# A nanobody against Plasmid stabilization protein

The target was Plasmid stabilization protein from Pseudomonadota: MKYSLHPDAKQDMKEAATYYKERGGKRLAQTFFSDFERSISLLTQSPLLGASWLHNTRRLVMHHFPYSIVYKILDTKICVIAVSHNSRRPDYWKKRIQ

The starting nanobody, numbered sequentially along its chain, was: QVQLQESGGGLVQAGGSLRLSCTTSGRTLFILGDSWFRQAPGEEREFVGAIRRALGTTYYADSVKGRFTISRDNAKNTFYLQMNSLKTEDTAVYYCAAKEIGDWEFSEDSFDYWGQGTQVTVSS

Backbone model:
């Protein structure tokens, strides 16, 4: 199964990576991307792996970082709605699904 | 902001081998993966193969499976195309390309950064 990133989810990824680069250098930011890539690979193999979540989405918590992949399953692909820090308001991305 | 530079092209006899290199520089933080494409005169640019940076997974066009191998040296920011058992139909300009975070598709339009190309000529 393929996946896509909502434009704002792509921005979420860039902001998180920039944050980790500033705190722990390029290597830490690359580790964040690697953790995301491993998580999305699991979701493309097993789309129901994430728990049911707000607004008819699913949520998979990333293994090594306090971030979650919020996604929807469409017929042929996984659509990533947000890559959200676990401390943010749970549905701040609500308007992305309209 | 990302620059790609191919090297290693040239003239080789059919059945021979050639190794292409692509060095990446600039702002590479958001690069998802790297790819090789090729274009013969009068034809469209076609996908040859790709490698995902995080997982190291490789992908190949059917026409090159078993003959071509992609690898990557992260320390040198360089990835390679090892071409074995070359055929005259492999004659083309070979381009390296890089893709930012996003959909993992192998169409030419899905790649964000391109090298200038290196000529590979396979003589019979």
């Amino acid at each position: 199964m393929k996946y896509s990133l909502h434009p704002d989810a792509k921005q979420d990824m860039k902001e998180a990576a920039t944050y980790y680069k500033e705190r722990g250098g390029k290597r830490l930011a690359q580790t964040f991307f690697s953790d995301f890539e491993r998580s999305i690979s699991l979701l493309t193999q097993s789309p129901l792996l994430g728990a049911s979540w707000l607004h008819n989405t699913r949520r998979l918590v990333m293994h090594h970082f306090p971030y979650s992949i919020v996604y929807k399953i469409l017929d042929t692909k996984i659509c990533v709605i947000a890559v959200s820090h676990n401390s943010r308001r749970p549905d701040y991305w609500k308007k992305r699904i309209q | 902001q990302v620059q790609l530079q191919e090297s290693g092209g040239g003239l080789v006899q059919a059945g021979g081998s050639l190794r292409l290199s692509c060095t990446t520089s600039g702002r590479t933080l958001f690069i998802l993966g790297d790819s090789w494409f090729r274009q013969a005169p009068g034809e469209e640019r076609e996908f040859v193969g790709a490698i995902r940076r995080a997982l190291g997974t490789t992908y190949y066009a059917d026409s090159v499976k078993g003959r071509f191998t992609i690898s990557r040296d992260n320390a040198k920011n360089t990835f390679y195309l090892q071409m074995n058992s070359l055929k005259t139909e492999d004659t083309a300009v070979y381009y390296c390309a890089a893709k930012e975070i996003g959909d993992w598709e192998f169409s030419e339009d899905s790649f964000d950064y391109w090298g200038q190309g290196t000529q590979v000529t396979v003589s019979s």

All complexes described here were modeled, and every binding outcome is a prediction drawn from them.

## CDR contacts with the target's helices and strand

Round 1 tried L55T/D103F and gave a predicted loss. Binder L55, in CDR2, had rested against target R38, and D103, in CDR3, against target S4. The changes shortened a hydrophobic side chain and swapped an acid for a bulky ring. The variant could not be placed reliably, so its contacts were unknown.

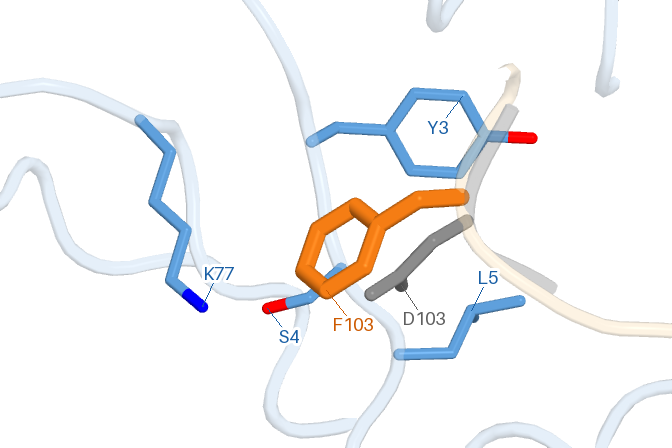
D103F laid onto the earlier design's pose, with the old side chain gray, the new one orange and target Y3, S4, L5 and K77 blue. Dashes in these pictures mark polar contacts in a single prediction; only those that persist from model to model count as bonds in the text.

In round 2, L55N/G102L came out behind the starting design. Binder L55 became polar, and G102, whose backbone had hydrogen-bonded to target Y3, acquired a side chain. Leucine may not suit a backbone so close to the target's strand, though no dependable pose emerged to check this.

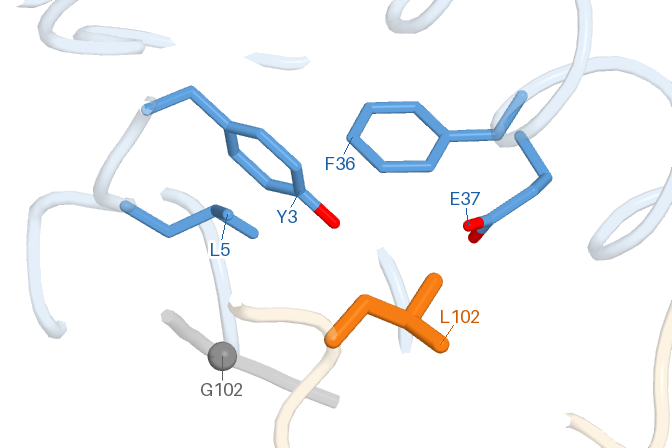
G102L beside target Y3, L5, F36 and E37.

F30H/A54V, in round 3, was less likely to bind, by the model. In CDR1, F30 had lain against target K14 and F33, while binder A54 met target S34 and E37. Histidine's polarity or valine's branching could have disturbed these helical contacts, but the binding mode was uncertain.

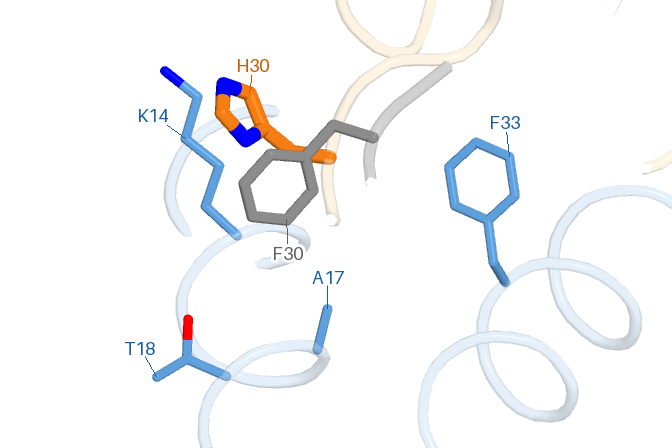
F30H with target K14, A17, T18 and F33.

Round 4 made the single change E100I, which was expected to hurt. Binder E100 had formed salt bridges from CDR3 to target K10 and K14. No trustworthy pose resulted, but isoleucine cannot pair with lysine, so the missing charge was a likely cause.

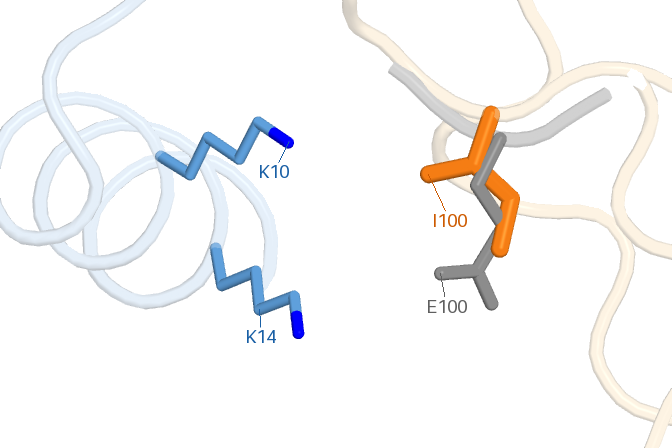
E100I near target K10 and K14.

Round 5 combined L29F/G102K for a predicted loss. Binder L29 had leaned on target F33, and G102 had bonded to target Y3. Both positions grew, so crowding was plausible, though the model could not settle on a placement.

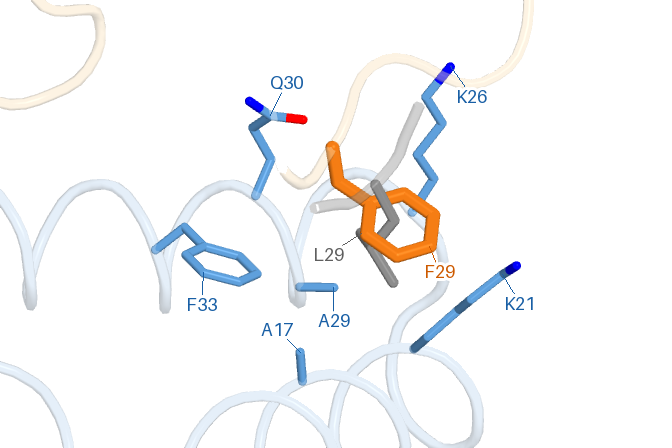
L29F among target A17, K21, A29 and F33.

E100D, in round 6, fell behind in the prediction. Aspartate kept the charge that had paired with target K10 and K14 but was a methylene shorter, and the pose became uncertain. Taken with E100I, this suggested that reach mattered as well as charge.

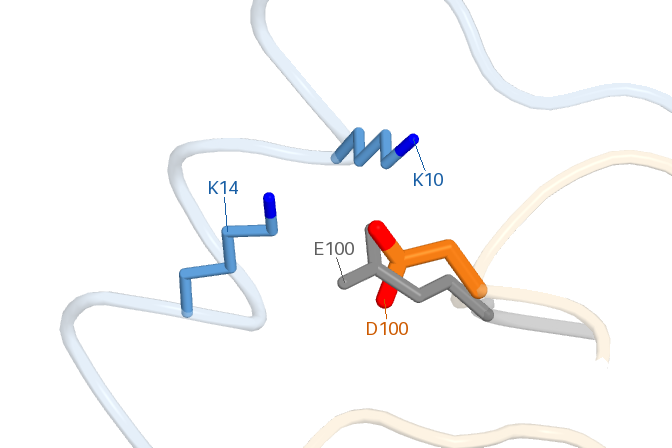
E100D near target K10 and K14.

Round 7's L29N/D103G was expected to hurt, leaving the starting nanobody as the best design so far. A polar amide replaced the leucine against target F33, and the side chain against target S4 was removed. With no reliable complex, neither change could be singled out.

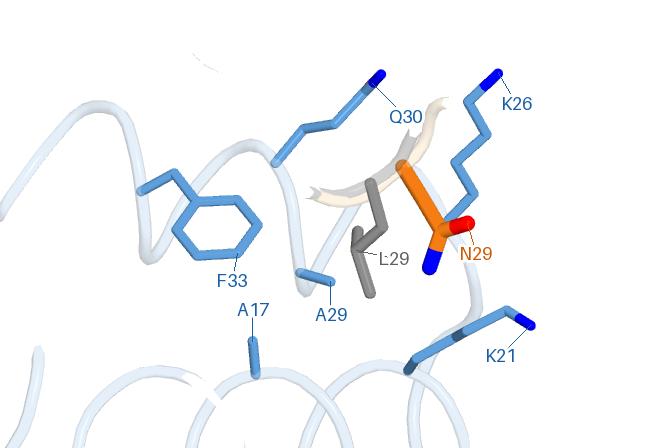
L29N among target A17, K21, A29 and F33.

## CDR3 along the target's strand

Round 8 paired D103G/F106L for a large predicted gain, and both changes were carried forward. Where D103 had pressed on target S4, G103 only grazed target Y3, S4 and L5. Binder G102 gained a main-chain hydrogen bond with target L5, while binder I101 lost its contact with target M13. Glycine may have let the loop settle along the strand. Binder position 106 had no persistent target contact before or after, but could have contributed by reshaping CDR3.

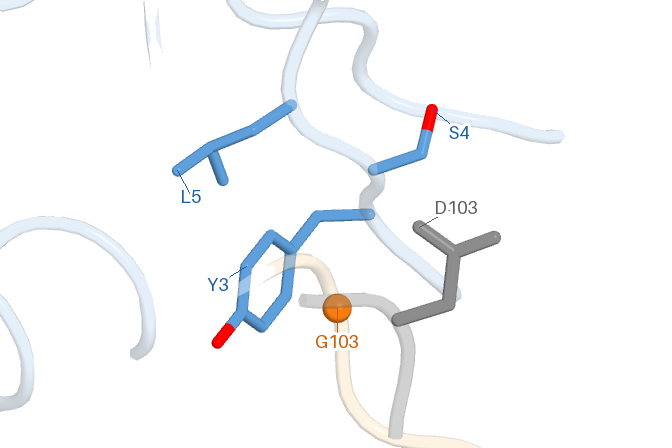
D103G alongside target Y3, S4 and L5.

With F30W/G102M, round 9 came out far behind this new best in the prediction. Binder F30, against target K14 and F33, was enlarged, and methionine replaced the glycine bonded to target L5. As with leucine and lysine at 102, no clear pose emerged. That hinted at a need for glycine, although each replacement had come with another change.

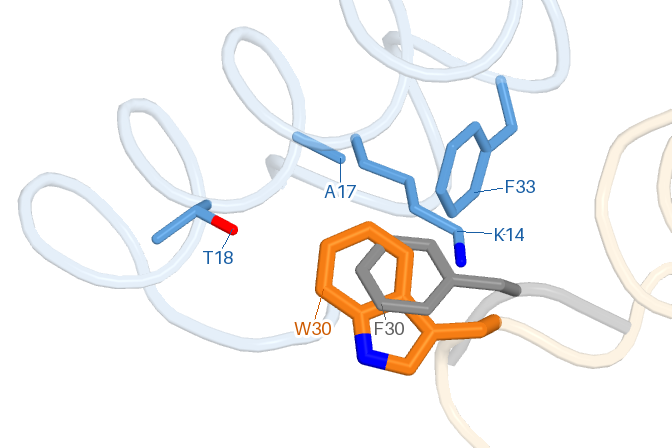
F30W with target K14, A17, T18 and F33.

W104S, in round 10, was expected to help and was kept. Tryptophan had only brushed target Y3, whereas serine sat against it, paired with it backbone to backbone and also hydrogen-bonded to its main chain through the hydroxyl. A small polar residue apparently let CDR3 close onto the strand. Elsewhere, binder R52 gained a hydrogen bond to target Y3, and binder L55 reached target S34. Binder L32 shifted from target E37 to F33, which binder L29 and F30 released.

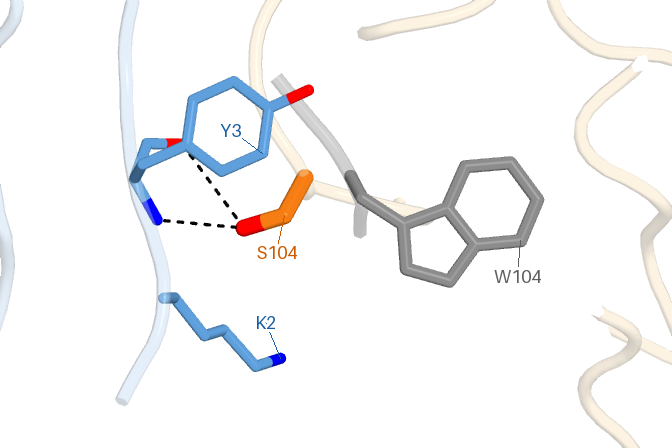
W104S beside target K2 and Y3.

## The helical face around target F33 and the adjoining strand

Round 11, I31V/A54P, brought a predicted loss. Binder A54 had contacted target F33 and E37, with a backbone hydrogen bond to target S34. Proline touched F33 and S34 without that bond, and binder L55 also lost S34. Neither residue at binder position 31 held a lasting target contact, so any effect there was probably indirect.

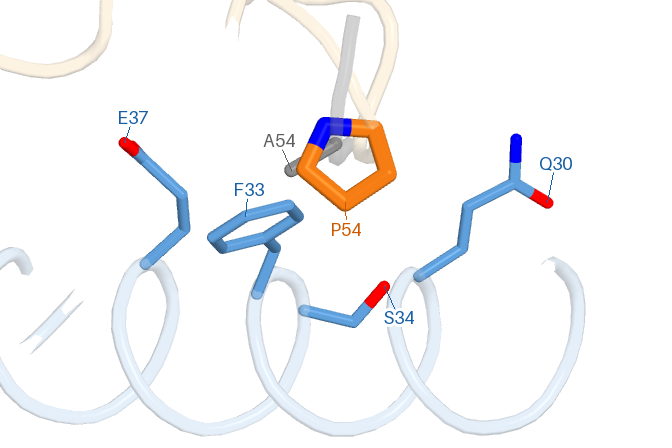
A54P with target Q30, F33, S34 and E37.

Round 12 restored two starting residues through G103D/S104W, and the predicted loss was large. Binder position 103 still only skimmed the strand, but tryptophan gave up serine's hydrogen bonds to target Y3, and binder A54 lost its bond to target S34. Since this variant differed from the start only by F106L, that change alone seemed insufficient to explain the progress.

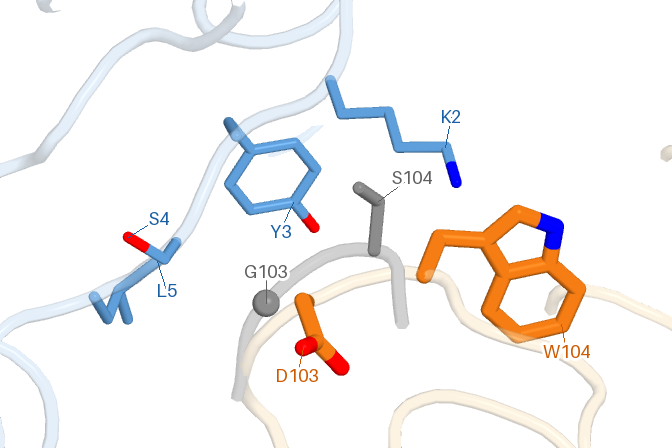
S104W and G103D along target K2, Y3, S4 and L5.

A54N/L55K made the round 13 design far less likely to bind, by the model. Binder N54 lost alanine's backbone bond and merely grazed target S34 and E37. Binder L55 had covered target S34, E37 and R38, whereas lysine just reached target S41, perhaps repelled by R38. The hydrogen bonds from binder R52 and G102 to target Y3 also disappeared.

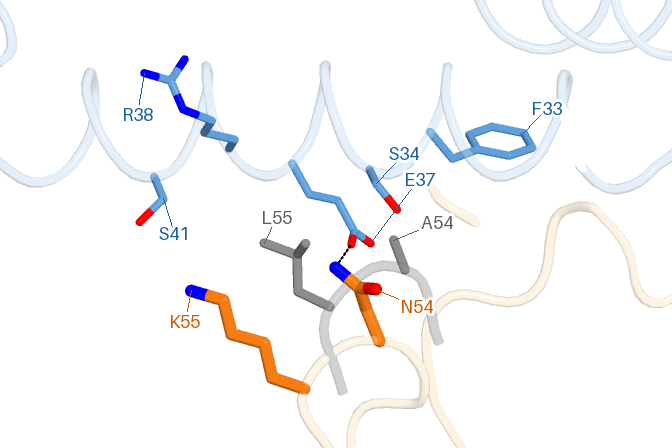
A54N and L55K facing target F33, S34, E37, R38 and S41.

Round 14 tested A54P alone, which came out about level in the prediction and was not adopted. Proline preserved alanine's contacts with target F33 and E37 and the backbone bond to target S34. This pointed to I31V, alone or combined with proline, as the liability in round 11.

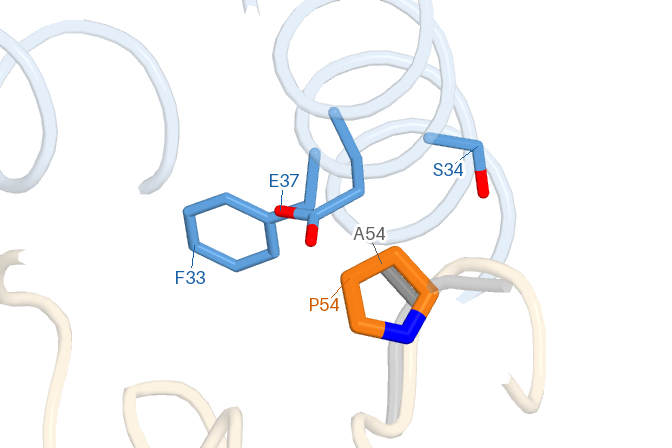
A54P against target F33, S34 and E37.

In round 15, L32F/L55N was expected to hurt badly. Binder F32 kept leucine's contact with target F33 and added target E37, but N55 traded leucine's broad coverage of the helix for a glancing touch on E37. Binder I101 also came away from target K10 and K14. Either the lost hydrophobic surface or the added ring could have been responsible.

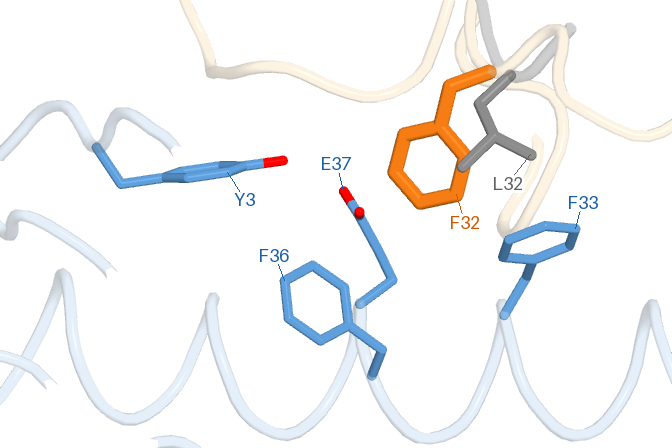
L32F among target Y3, F33, F36 and E37.

A large predicted loss followed F30Q/S104D in round 16. Glutamine removed the binder's ring from target K14, and aspartate replaced the serine bonded to target Y3. A carboxylate cannot donate a hydrogen bond as a hydroxyl can, which may have mattered, but the pose was too uncertain to tell.

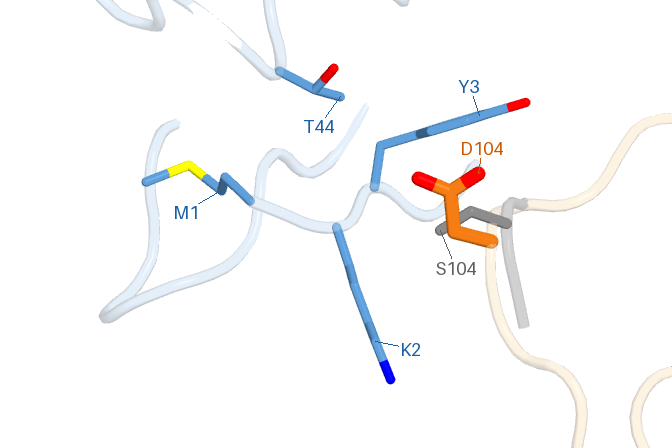
S104D near target M1, K2, Y3 and T44.

Round 17's F30D/L55W finished far behind in the prediction. An acid replaced the ring on target K14, and a bulky indole replaced the leucine across target S34, E37 and R38. No convincing placement emerged, and any attraction between aspartate and lysine apparently failed to offset the costs.

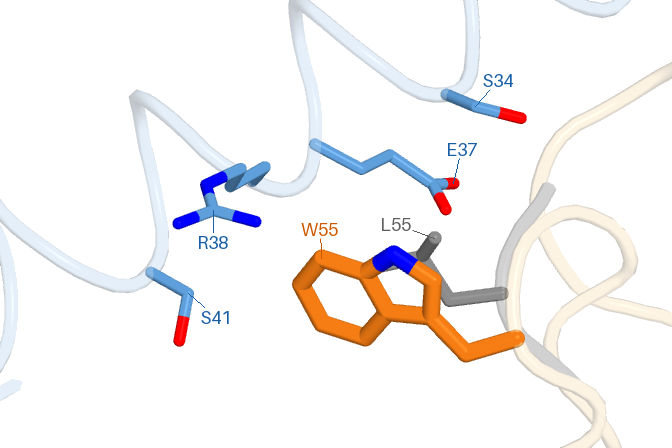
L55W facing target S34, E37, R38 and S41.

Round 18 tried G33T/A54P, came out far ahead in the prediction and became the best design so far. Proline retained alanine's contacts with target F33, S34 and E37, and binder R52 gained packing against target E37. Because A54P alone had been neutral, the gain probably depended on G33T, possibly together with proline. Binder position 33 made no sustained target contact in either form, so the contacts explained little, though threonine might have stiffened CDR1.

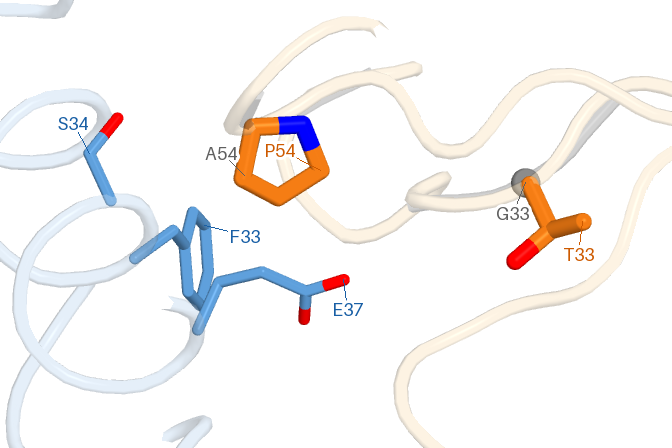
A54P and G33T with target F33, S34 and E37.

E105Y, in round 19, produced a large predicted loss. Binder E105 had only brushed target K2 and Y3, and tyrosine found no stable partner. Over in CDR2, R52 and P54 lost their packing against target E37, and P54 its bond to target S34. This suggested that the glutamate had supported the pose indirectly.

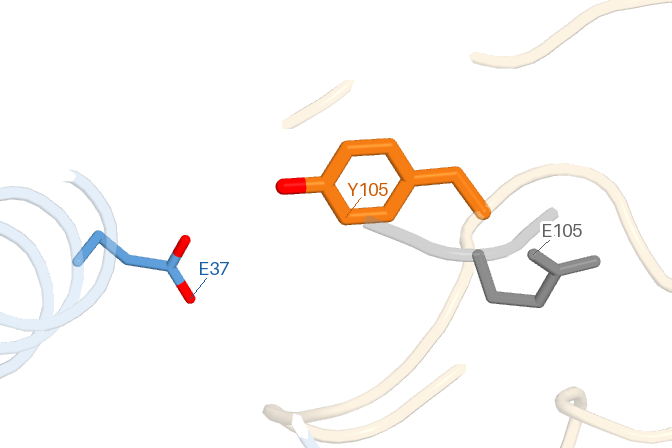
E105Y and target E37, with the old binder laid onto the new pose.

## The interface as a whole

The best design overall came from round 18. It carried G33T/A54P/D103G/W104S/F106L and was predicted to be far more likely to bind than the start, with a confidently modeled interface.

Its sequence was: QVQLQESGGGLVQAGGSLRLSCTTSGRTLFILTDSWFRQAPGEEREFVGAIRRPLGTTYYADSVKGRFTISRDNAKNTFYLQMNSLKTEDTAVYYCAAKEIGGSELSEDSFDYWGQGTQVTVSS

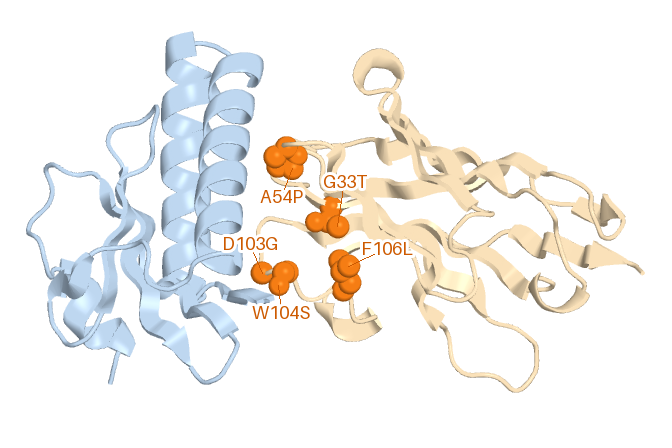
The final complex, with the target pale blue, the binder pale orange and side chains that differ from the start as orange spheres.

Along the target's strand, the predictions favored small CDR3 residues that leave the backbone free to approach. Binder G102 and S104 hydrogen-bonded to target Y3, with G103 between them, and the case for serine was the most direct.

On the helices, they favored matched charges beside moderately sized hydrophobic side chains. Binder E100 paired with target K14, and binder R52 with target E37 while also bonding to target Y3. Binder I101 lay across target K10, M13, K14 and F33, and binder L29, F30 and L32 met target K21, K14 and F33, respectively. In CDR2, compact alanine or proline suited position 54, and L55 covered target S34, E37 and R38.

The predictions argued against shortening or neutralizing binder E100 and against tryptophan at 104. Replacing binder F30, L55 or G102 also always lost, though only in paired changes. Behind the contact surface, they favored keeping binder I31, T33 and E105, which appeared to matter despite having little or no contact with the target.